Biochemist: A tryptophan, with its broad aromatic ring, stands out on a helix of this site. The target is a polymerase nucleotidyl transferase domain-containing protein from Verrucomicrobiota, and the binder is a nanobody, numbered sequentially rather than by an antibody scheme.

Target: MKARRLIREDTLRDPRYPAHKIADQLLPYLRVLVEQFQPHRVILFGSYAYGQPNRDSDVDLLIIKELRQSPLKEAIAIRQAWWPVRKVSASLPFDLLVIDEAGHRERLEHAAGFYDRAVSEGLTLA

Starting nanobody: EVQLVESGGGLVQPGGSLRLSCAASGRTSSISIMGWFRQAPGQEREFVALIFWRFGIADYSDSAKGRFTISRDNAKNTVYLQMNSLKPEDTGVYFCAAWAPSPTDEVYWGQGTQVTVSS

Predicted complex (target, then binder):
């Protein structure tokens, strides 16, 4: 219930963005992510945000959250929580970039090319 | 499958430096994260540093910040860990790890390289 109020479904379903084509498949994953990991922000970037995705395209997520363990273990924990969703929805090829607020601010200050685009042109979905 | 081969470990005095290398081979196009973990005797394996491969973004444990630098060479599918100002508590086996989320969501580990910082 609370997760649905935090997810920007209107943005996800906007036909101007390629992501709208996978909105129904993506929403269950986003609900689990928000409910169980309480991210500060979730940004969809890459081809599903501002490119031309194909069958092999990754679903690229920038997840800004408090890190309680290594970023690798955080990413693994998220995918483990997603396992039940894969049984009732399409399996999506996620690629996760998990960082905390300090790391986010540092990268904005140092302006890595892809990162600036991800933040400015990506779709904030939660 | 991804195979990881570490090198660069050794014996060094406190305050010294070492540079670890990890070369990836096999299905490397699926790698999303590469990084370094370490394990001291009687301890659990702990995070040291990682790099988000496609994005080139690095992250570090508190103990590594300011002393260690992770970097990558895309052409060689290789990640490096430059370790400076080494302390005895840095002693352990350093493992390279690579995570390939698609299609199998597997973590691959190297066999480890020993780092010993001894007075």
């Amino acid at each position: 219930m609370k997760a649905r109020r935090l997810i920007r479904e209107d943005t996800l379903r906007d036909p101007r963005y390629p992501a709208h084509k996978i909105a129904d498949q993506l929403l269950p994953y986003l609900r689990v992510l928000v409910e169980q990991f309480q991210p500060h922000r979730v940004i969809l970037f890459g081809s599903y945000a501002y490119g031309q995705p194909n069958r092999d395209s990754d679903v690229d997520l920038l997840i800004i959250k408090e890190l309680r363990q290594s970023p690798l273990k955080e990413a693994i924990a998220i995918r483990q929580a997603w396992w039940p969703v894969r049984k009732v929805s399409a399996s999506l090829p996620f690629d996760l970039l998990v960082i905390d607020e300090a790391g986010h601010r540092e990268r904005l200050e140092h302006a890595a090319g892809f990162y600036d685009r991800a933040v400015s042109e990506g779709l904030t979905l939660a | 499958e991804v195979q990881l081969v570490e090198s660069g470990g050794g014996l060094v005095q406190p305050g010294g430096s070492l540079r670890l290398s990890c070369a990836a081979s096999g299905r490397t196009s699926s790698i999303s994260i590469m990084g370094w973990f370490r394990q001291a005797p009687g301890q659990e394996r702990e995070f040291v540093a990682l790099i988000f491969w496609r994005f080139g973004i690095a992250d570090y444990s508190d103990s590594a910040k300011g002393r260690f630098t992770i970097s990558r060479d895309n052409a060689k599918n290789t990640v490096y860990l430059q370790m400076n100002s080494l302390k005895p508590e840095d002693t352990g086996v350093y493992f390279c790890a690579a995570w390939a989320p698609s299609p199998t969501d597997e973590v691959y580990w190297g066999q480890g390289t020993q780092v010993t910082v001894s007075s």

Structural biologist: That is the target's Trp83. Every structure and binding effect here is a computed prediction, not an experimental finding. Each trial modifies the reference, meaning the best design so far. Substitutions always refer to the nanobody, which starts without a reliable pose.

Biochemist: Trial 1 combines F55Y in CDR2 with P101L and D105E in CDR3. What happens?

Structural biologist: The original residues have no dependable contacts, and the combination is predicted to impair binding. The pose stays uncertain.

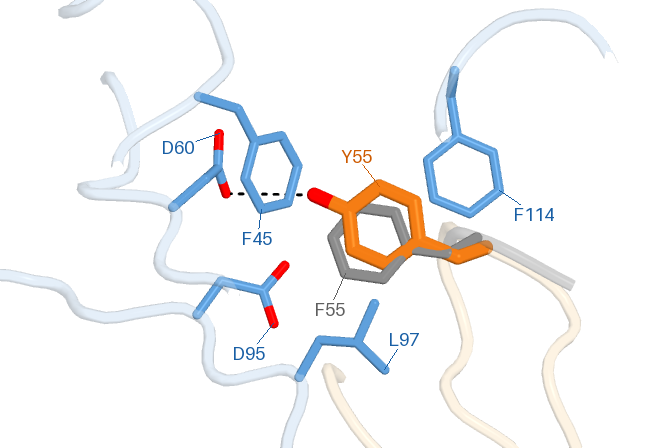
F55Y near target Phe45, Asp60 and Leu97, with old side chains gray, new ones orange and target residues blue. These views use one predicted model apiece and draw its polar contacts as dashes; the description keeps to bonds found in a majority of the models.

Biochemist: Trial 2 tries D105L alone, trading a charge for a hydrocarbon.

Structural biologist: Asp105 has no known partner. Predicted affinity falls, and with no credible pose, contacts cannot say why.

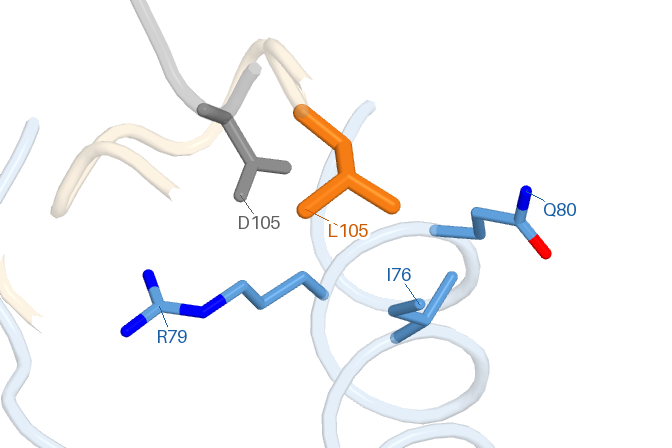
D105L near target Ile76, Arg79 and Gln80.

Biochemist: What about I33R, in CDR1, for trial 3?

Structural biologist: Ile33 cannot yet be placed against the target. The positively charged variant is a poorer predicted binder, and its position is equally unclear.

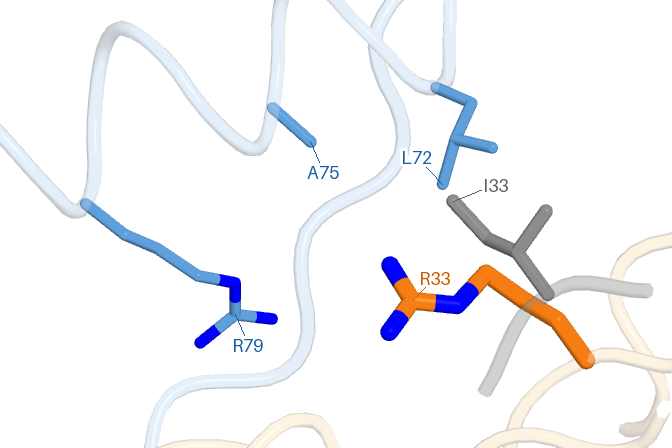
I33R near target Leu72, Ala75 and Arg79.

Biochemist: Trial 4 shrinks a CDR2 side chain with F52V.

Structural biologist: Phe52's partners are unknown at this stage. Losing its ring is predicted to impair binding, again without a trustworthy pose.

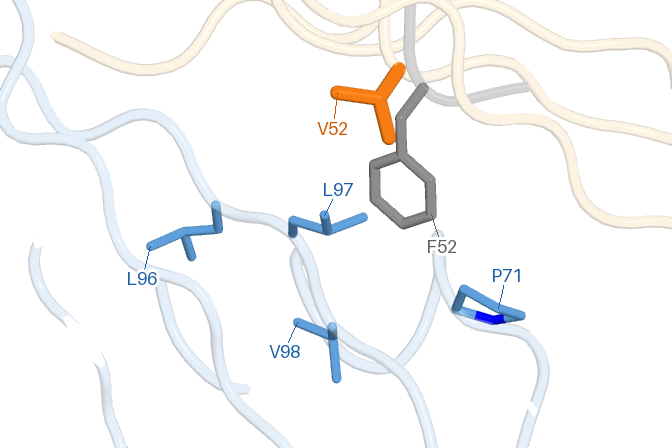
F52V near target Pro71, Leu97 and Val98.

Biochemist: Trial 5 pairs I57Q and D59P, also in CDR2.

Structural biologist: Neither original residue has established contacts. Predicted affinity falls, and the complex remains undefined. Proline restricts the backbone and glutamine adds polarity, but their effects cannot be separated.

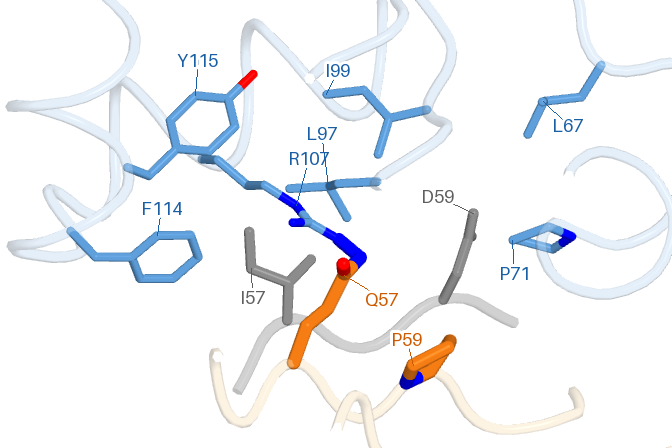
I57Q and D59P near target Pro71, Leu97 and Phe114.

Biochemist: How does trial 6 fare, with F55L and I57F in CDR2 and S102A in CDR3?

Structural biologist: Starting from the same uncertain placement, it gives a poorer predicted binder. No pose emerges to explain that.

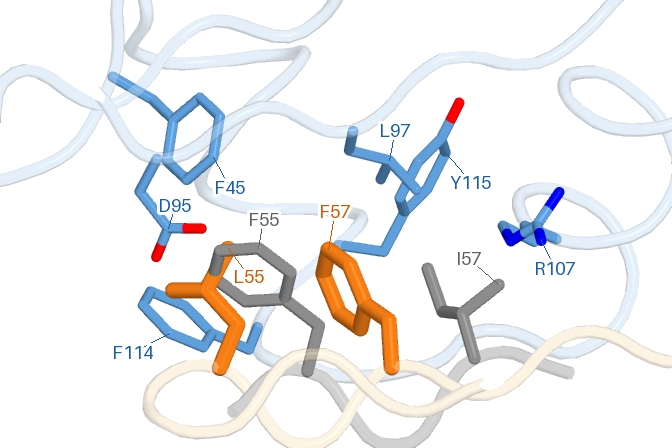
F55L and I57F near target Phe45, Leu97 and Phe114.

Biochemist: Trial 7 enlarges a ring with F55W.

Structural biologist: Phe55 has no assignable contacts. The substitution is predicted to improve binding and becomes the reference. A confident pose appears, with Trp55 against the target's Phe45, Asp60, Asp95, Leu96, Leu97 and Phe114. The larger indole probably covers this partly hydrophobic patch well enough to anchor the nanobody.

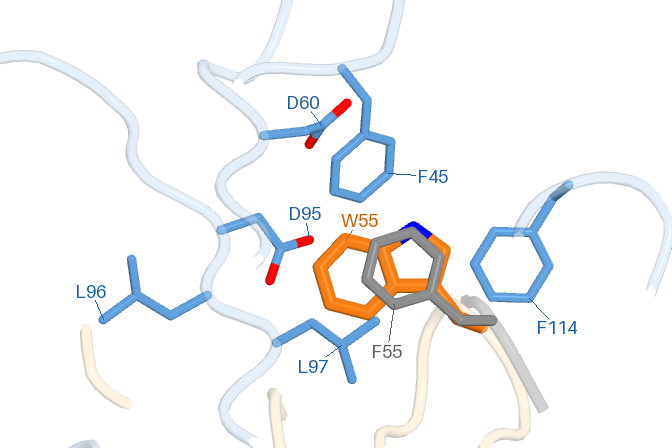
F55W near target Phe45, Asp95, Leu97 and Phe114.

Biochemist: Trial 8 changes CDR3 with W99D and D105G. What do those residues touch?

Structural biologist: Trp99 lies on the target's helical Leu72, Ala75, Ile76 and Arg79, while Asp105 grazes Arg79. Predicted affinity falls, and the pose becomes unreliable. Lost packing may contribute, though neither substitution is isolated.

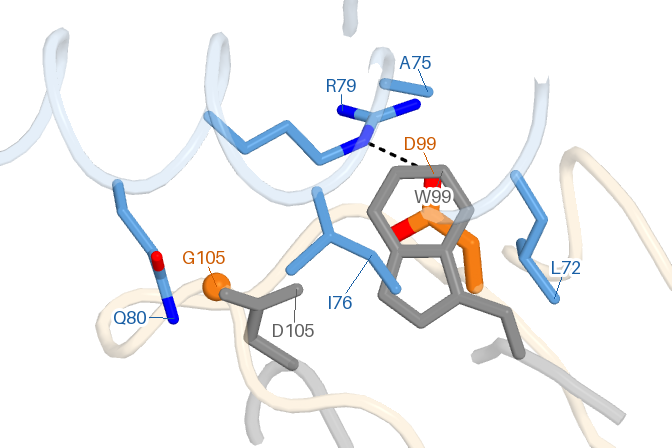
W99D and D105G near target Leu72, Ile76, Arg79 and Gln80.

Biochemist: Trial 9 takes R54K in CDR2, with A100V and D105G in CDR3.

Structural biologist: Arg54 forms salt bridges with the target's Asp58, Asp60 and Asp95. Ala100 has no consistent partner, and Asp105 brushes target Arg79. This is a much poorer predicted binder, with no dependable pose. Lysine may span the acidic cluster less well than arginine's broad guanidinium, but the other changes could also be responsible.

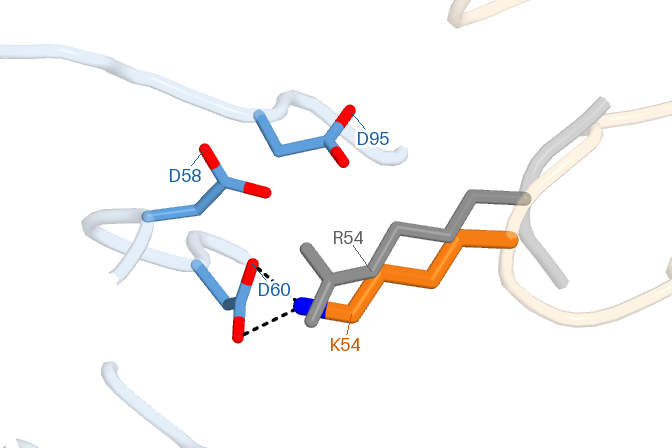
R54K near target Asp58, Asp60 and Asp95.

Biochemist: And trial 10, F52W with E106K?

Structural biologist: Phe52 rests on the target's Pro71, Leu97 and Val98, whereas Glu106, in CDR3, makes no lasting contact. Predicted affinity rises sharply, and both substitutions enter the reference. Trp52 keeps those partners and adds target Leu96, while Lys106 also lacks a stable partner. Fuller hydrophobic packing is a plausible cause, although the charge reversal could help indirectly.

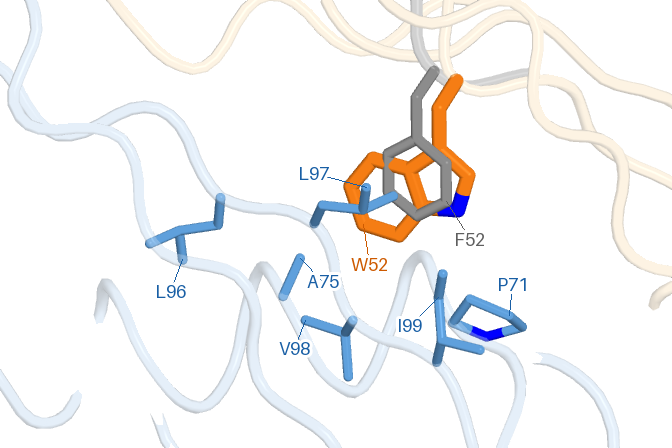
F52W near target Pro71, Leu96, Leu97 and Val98.

Biochemist: Trial 11 spans the loops, with S32M in CDR1, R54K in CDR2 and V107T in CDR3.

Structural biologist: Ser32 lightly touches target Asp95, Arg54 bridges the aspartate cluster, and Val107 skims target Ile76. The set is predicted to impair binding severely. Yet Met32 packs against Asp95, Lys54 keeps the salt bridges, Thr107 still skims Ile76, and the nanobody's Asp59 gains a salt bridge to target Arg107. These contacts do not explain the loss.

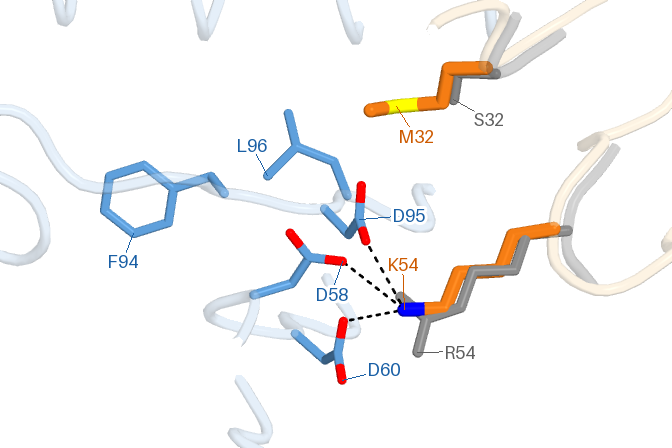
R54K and S32M near target Asp58, Asp60 and Asp95.

Biochemist: What comes of I57V, W99D and P101G in trial 12?

Structural biologist: Ile57 contacts the target's Leu97, Ile99, Arg107, Phe114 and Tyr115. Trp99 covers the helix from Leu72 to Arg79, and Pro101 leans on Arg79. Predicted affinity falls steeply. Val57 retains only Arg107 and Phe114, Asp99 touches Leu72 and forms a salt bridge with Arg79, and Gly101 scarcely reaches that arginine. The nanobody's Asp105 also pairs with Arg79, and its Ser32 hydrogen-bonds to target Asp95. Lost packing apparently outweighs these polar gains.

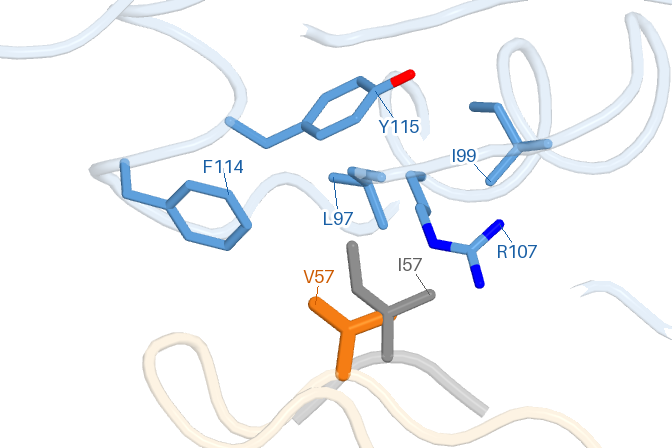
I57V near target Leu97, Ile99, Phe114 and Tyr115.

Biochemist: Trial 13 combines I57V and W99D with D105G.

Structural biologist: Ile57 and Trp99 start with those same contacts, and Asp105 just reaches the target's Arg79 and Gln80. The result is a far poorer predicted binder whose placement is uncertain. Trimming side chains in CDR2 and CDR3 together may remove too much support.

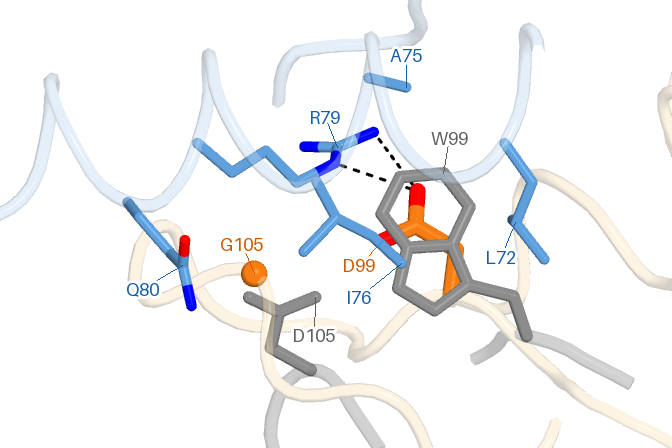
W99D and D105G near target Leu72, Ile76, Arg79 and Gln80.

Biochemist: Trial 14 isolates I57V. Does one methyl group matter?

Structural biologist: Ile57 sits in the patch around target Leu97 and Phe114, and shortening it is predicted to impair binding. Valine keeps the target's Leu97, Arg107 and Phe114 but loses Ile99 and Tyr115. Isoleucine's extra reach seems useful, which may explain part of the losses in trials 12 and 13.

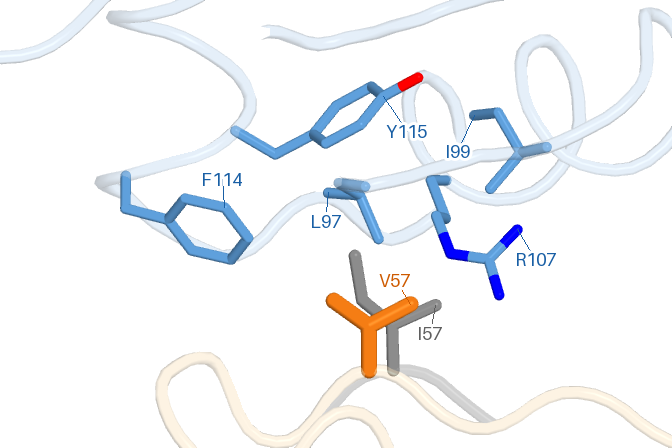
I57V near target Leu97, Ile99, Arg107 and Tyr115.

Biochemist: Trial 15 alters the CDR2 region with L50E, R54S and D59S.

Structural biologist: Leu50 lies against the target's Pro71 and Leu72, Arg54 engages the aspartates, and Asp59 touches Pro71. Predicted affinity falls heavily, and no reliable pose remains. Putting a charge by a nonpolar surface and removing the acidic cluster's partner are both plausible costs.

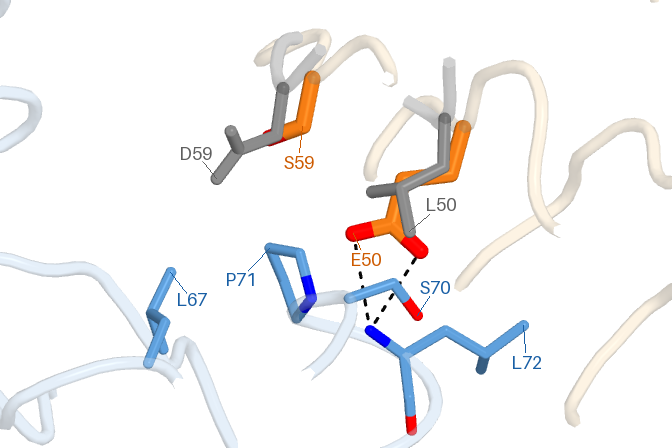
L50E and D59S near target Ser70, Pro71 and Leu72.

Biochemist: Trial 16 swaps one aromatic for another, W55Y.

Structural biologist: Trp55 contacts the target's Phe45, Asp95, Leu97 and Phe114 in this reference. Tyrosine is predicted to impair binding greatly. It keeps those neighbours and hydrogen-bonds to target Asp60, but the pose shifts. Together with trial 7, this suggests that the indole's size and shape matter more than an added hydrogen bond.

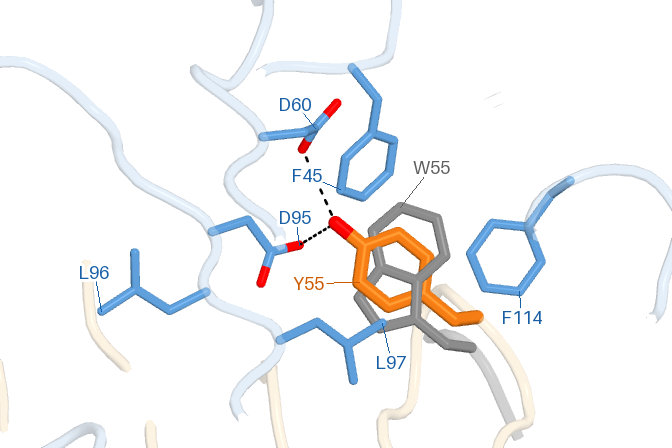
W55Y near target Phe45, Asp60, Leu97 and Phe114.

Biochemist: Trial 17 groups W99D, P101G and D105G, all in CDR3.

Structural biologist: Trp99 covers the target's Leu72, Ala75, Ile76 and Arg79, Pro101 rests on Arg79, and Asp105 brushes Arg79 and Gln80. This is a better predicted binder and becomes the reference. Asp99 packs against Ile76 and Arg79, forming a salt bridge with the latter. Gly101 grazes Arg79, and the Gly105 backbone hydrogen-bonds to Gln80.

Elsewhere, Ser32 gains a hydrogen bond to target Asp95, and Trp52 exchanges packing on target Leu96 for a hydrogen bond to its backbone. In the framework, Phe37 moves from target Leu72 to Lys73, and Phe47 leaves target Pro71. The glycines may let CDR3 settle around the new salt bridge. Trials 8, 12 and 13 each contain only one of them, but differ in other ways too, so no single substitution earns the credit.

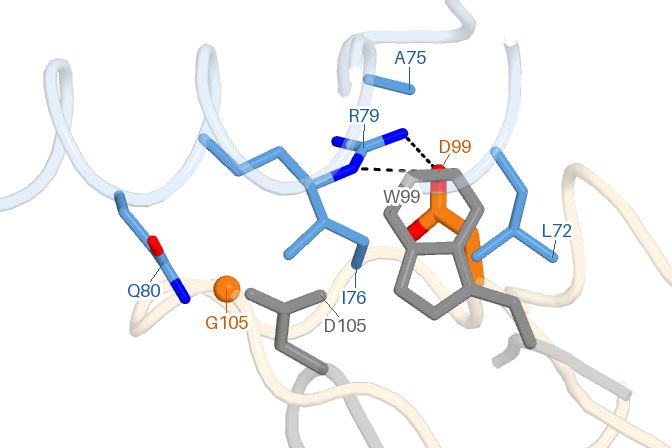
W99D and D105G near target Ile76, Arg79 and Gln80.

Biochemist: Trial 18 tries R54K, D99Y and V107L.

Structural biologist: Arg54 bridges the aspartates, Asp99 pairs with target Arg79, and Val107 contacts target Leu72 and Ile76. Predicted affinity falls a long way. Lys54 keeps its salt bridges, Tyr99 packs on Leu72, Ile76 and Arg79 without the charge pairing, and Leu107 retains only Ile76. The Ser32 and Trp52 hydrogen bonds disappear as the earlier packing of Phe37, Phe47 and Trp52 returns. Losing these polar links may matter, and so may R54K, which appears only in unfavorable combinations but is never tried alone.

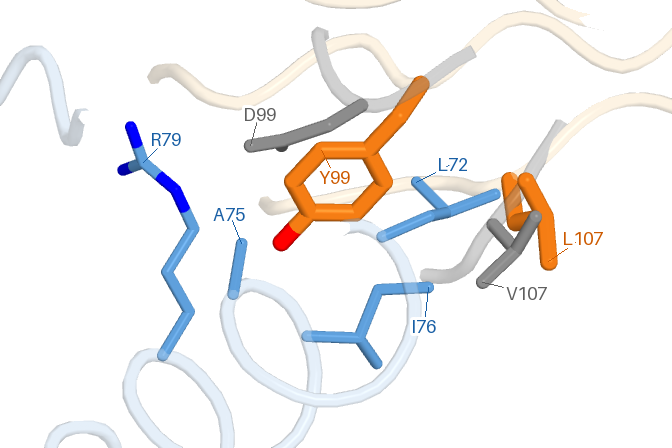
D99Y and V107L near target Leu72, Ile76 and Arg79.

Biochemist: Which design is best overall?

Structural biologist: The one from trial 17, carrying F52W, F55W, W99D, P101G, D105G and E106K. It is a far better predicted binder than the start, with a confidently modelled interface.

Final nanobody: EVQLVESGGGLVQPGGSLRLSCAASGRTSSISIMGWFRQAPGQEREFVALIWWRWGIADYSDSAKGRFTISRDNAKNTVYLQMNSLKPEDTGVYFCAADAGSPTGKVYWGQGTQVTVSS

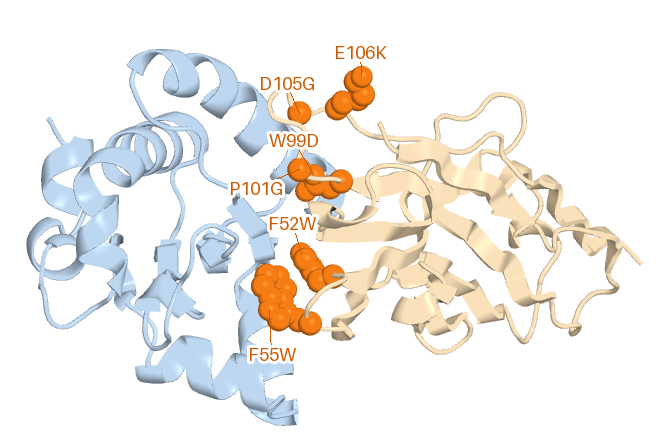
The whole final complex, with the target pale blue, the binder pale orange and side chains that differ from the start as orange spheres.

Biochemist: So what does this target want from a binder?

Structural biologist: The predictions favor a bulky, hydrophobic CDR2. The clearest evidence is for tryptophan at 55, against target Phe45, Leu97 and Phe114, and isoleucine at 57, beside Leu97 and Phe114. They also favor a large aromatic at 52 and, less certainly, leucine at 50, both by target Pro71, with arginine at 54 facing Asp58, Asp60 and Asp95.

Along the target's helix, they favor Asp99 opposite Arg79 when accompanied by Gly101 and Gly105. The nanobody's Ile33 and Val107 supply nonpolar contact with target Leu72, while its Pro103 and Thr104 rest on target Arg86 and Trp83, respectively, though these last contacts are untested.

The predictions argue against smaller side chains at 52, 55 or 57, a positive charge at 33 and, tentatively, replacing Arg54 or putting a charge at 50. An extra hydrogen bond or salt bridge is not expected to pay if it costs the close fit around it.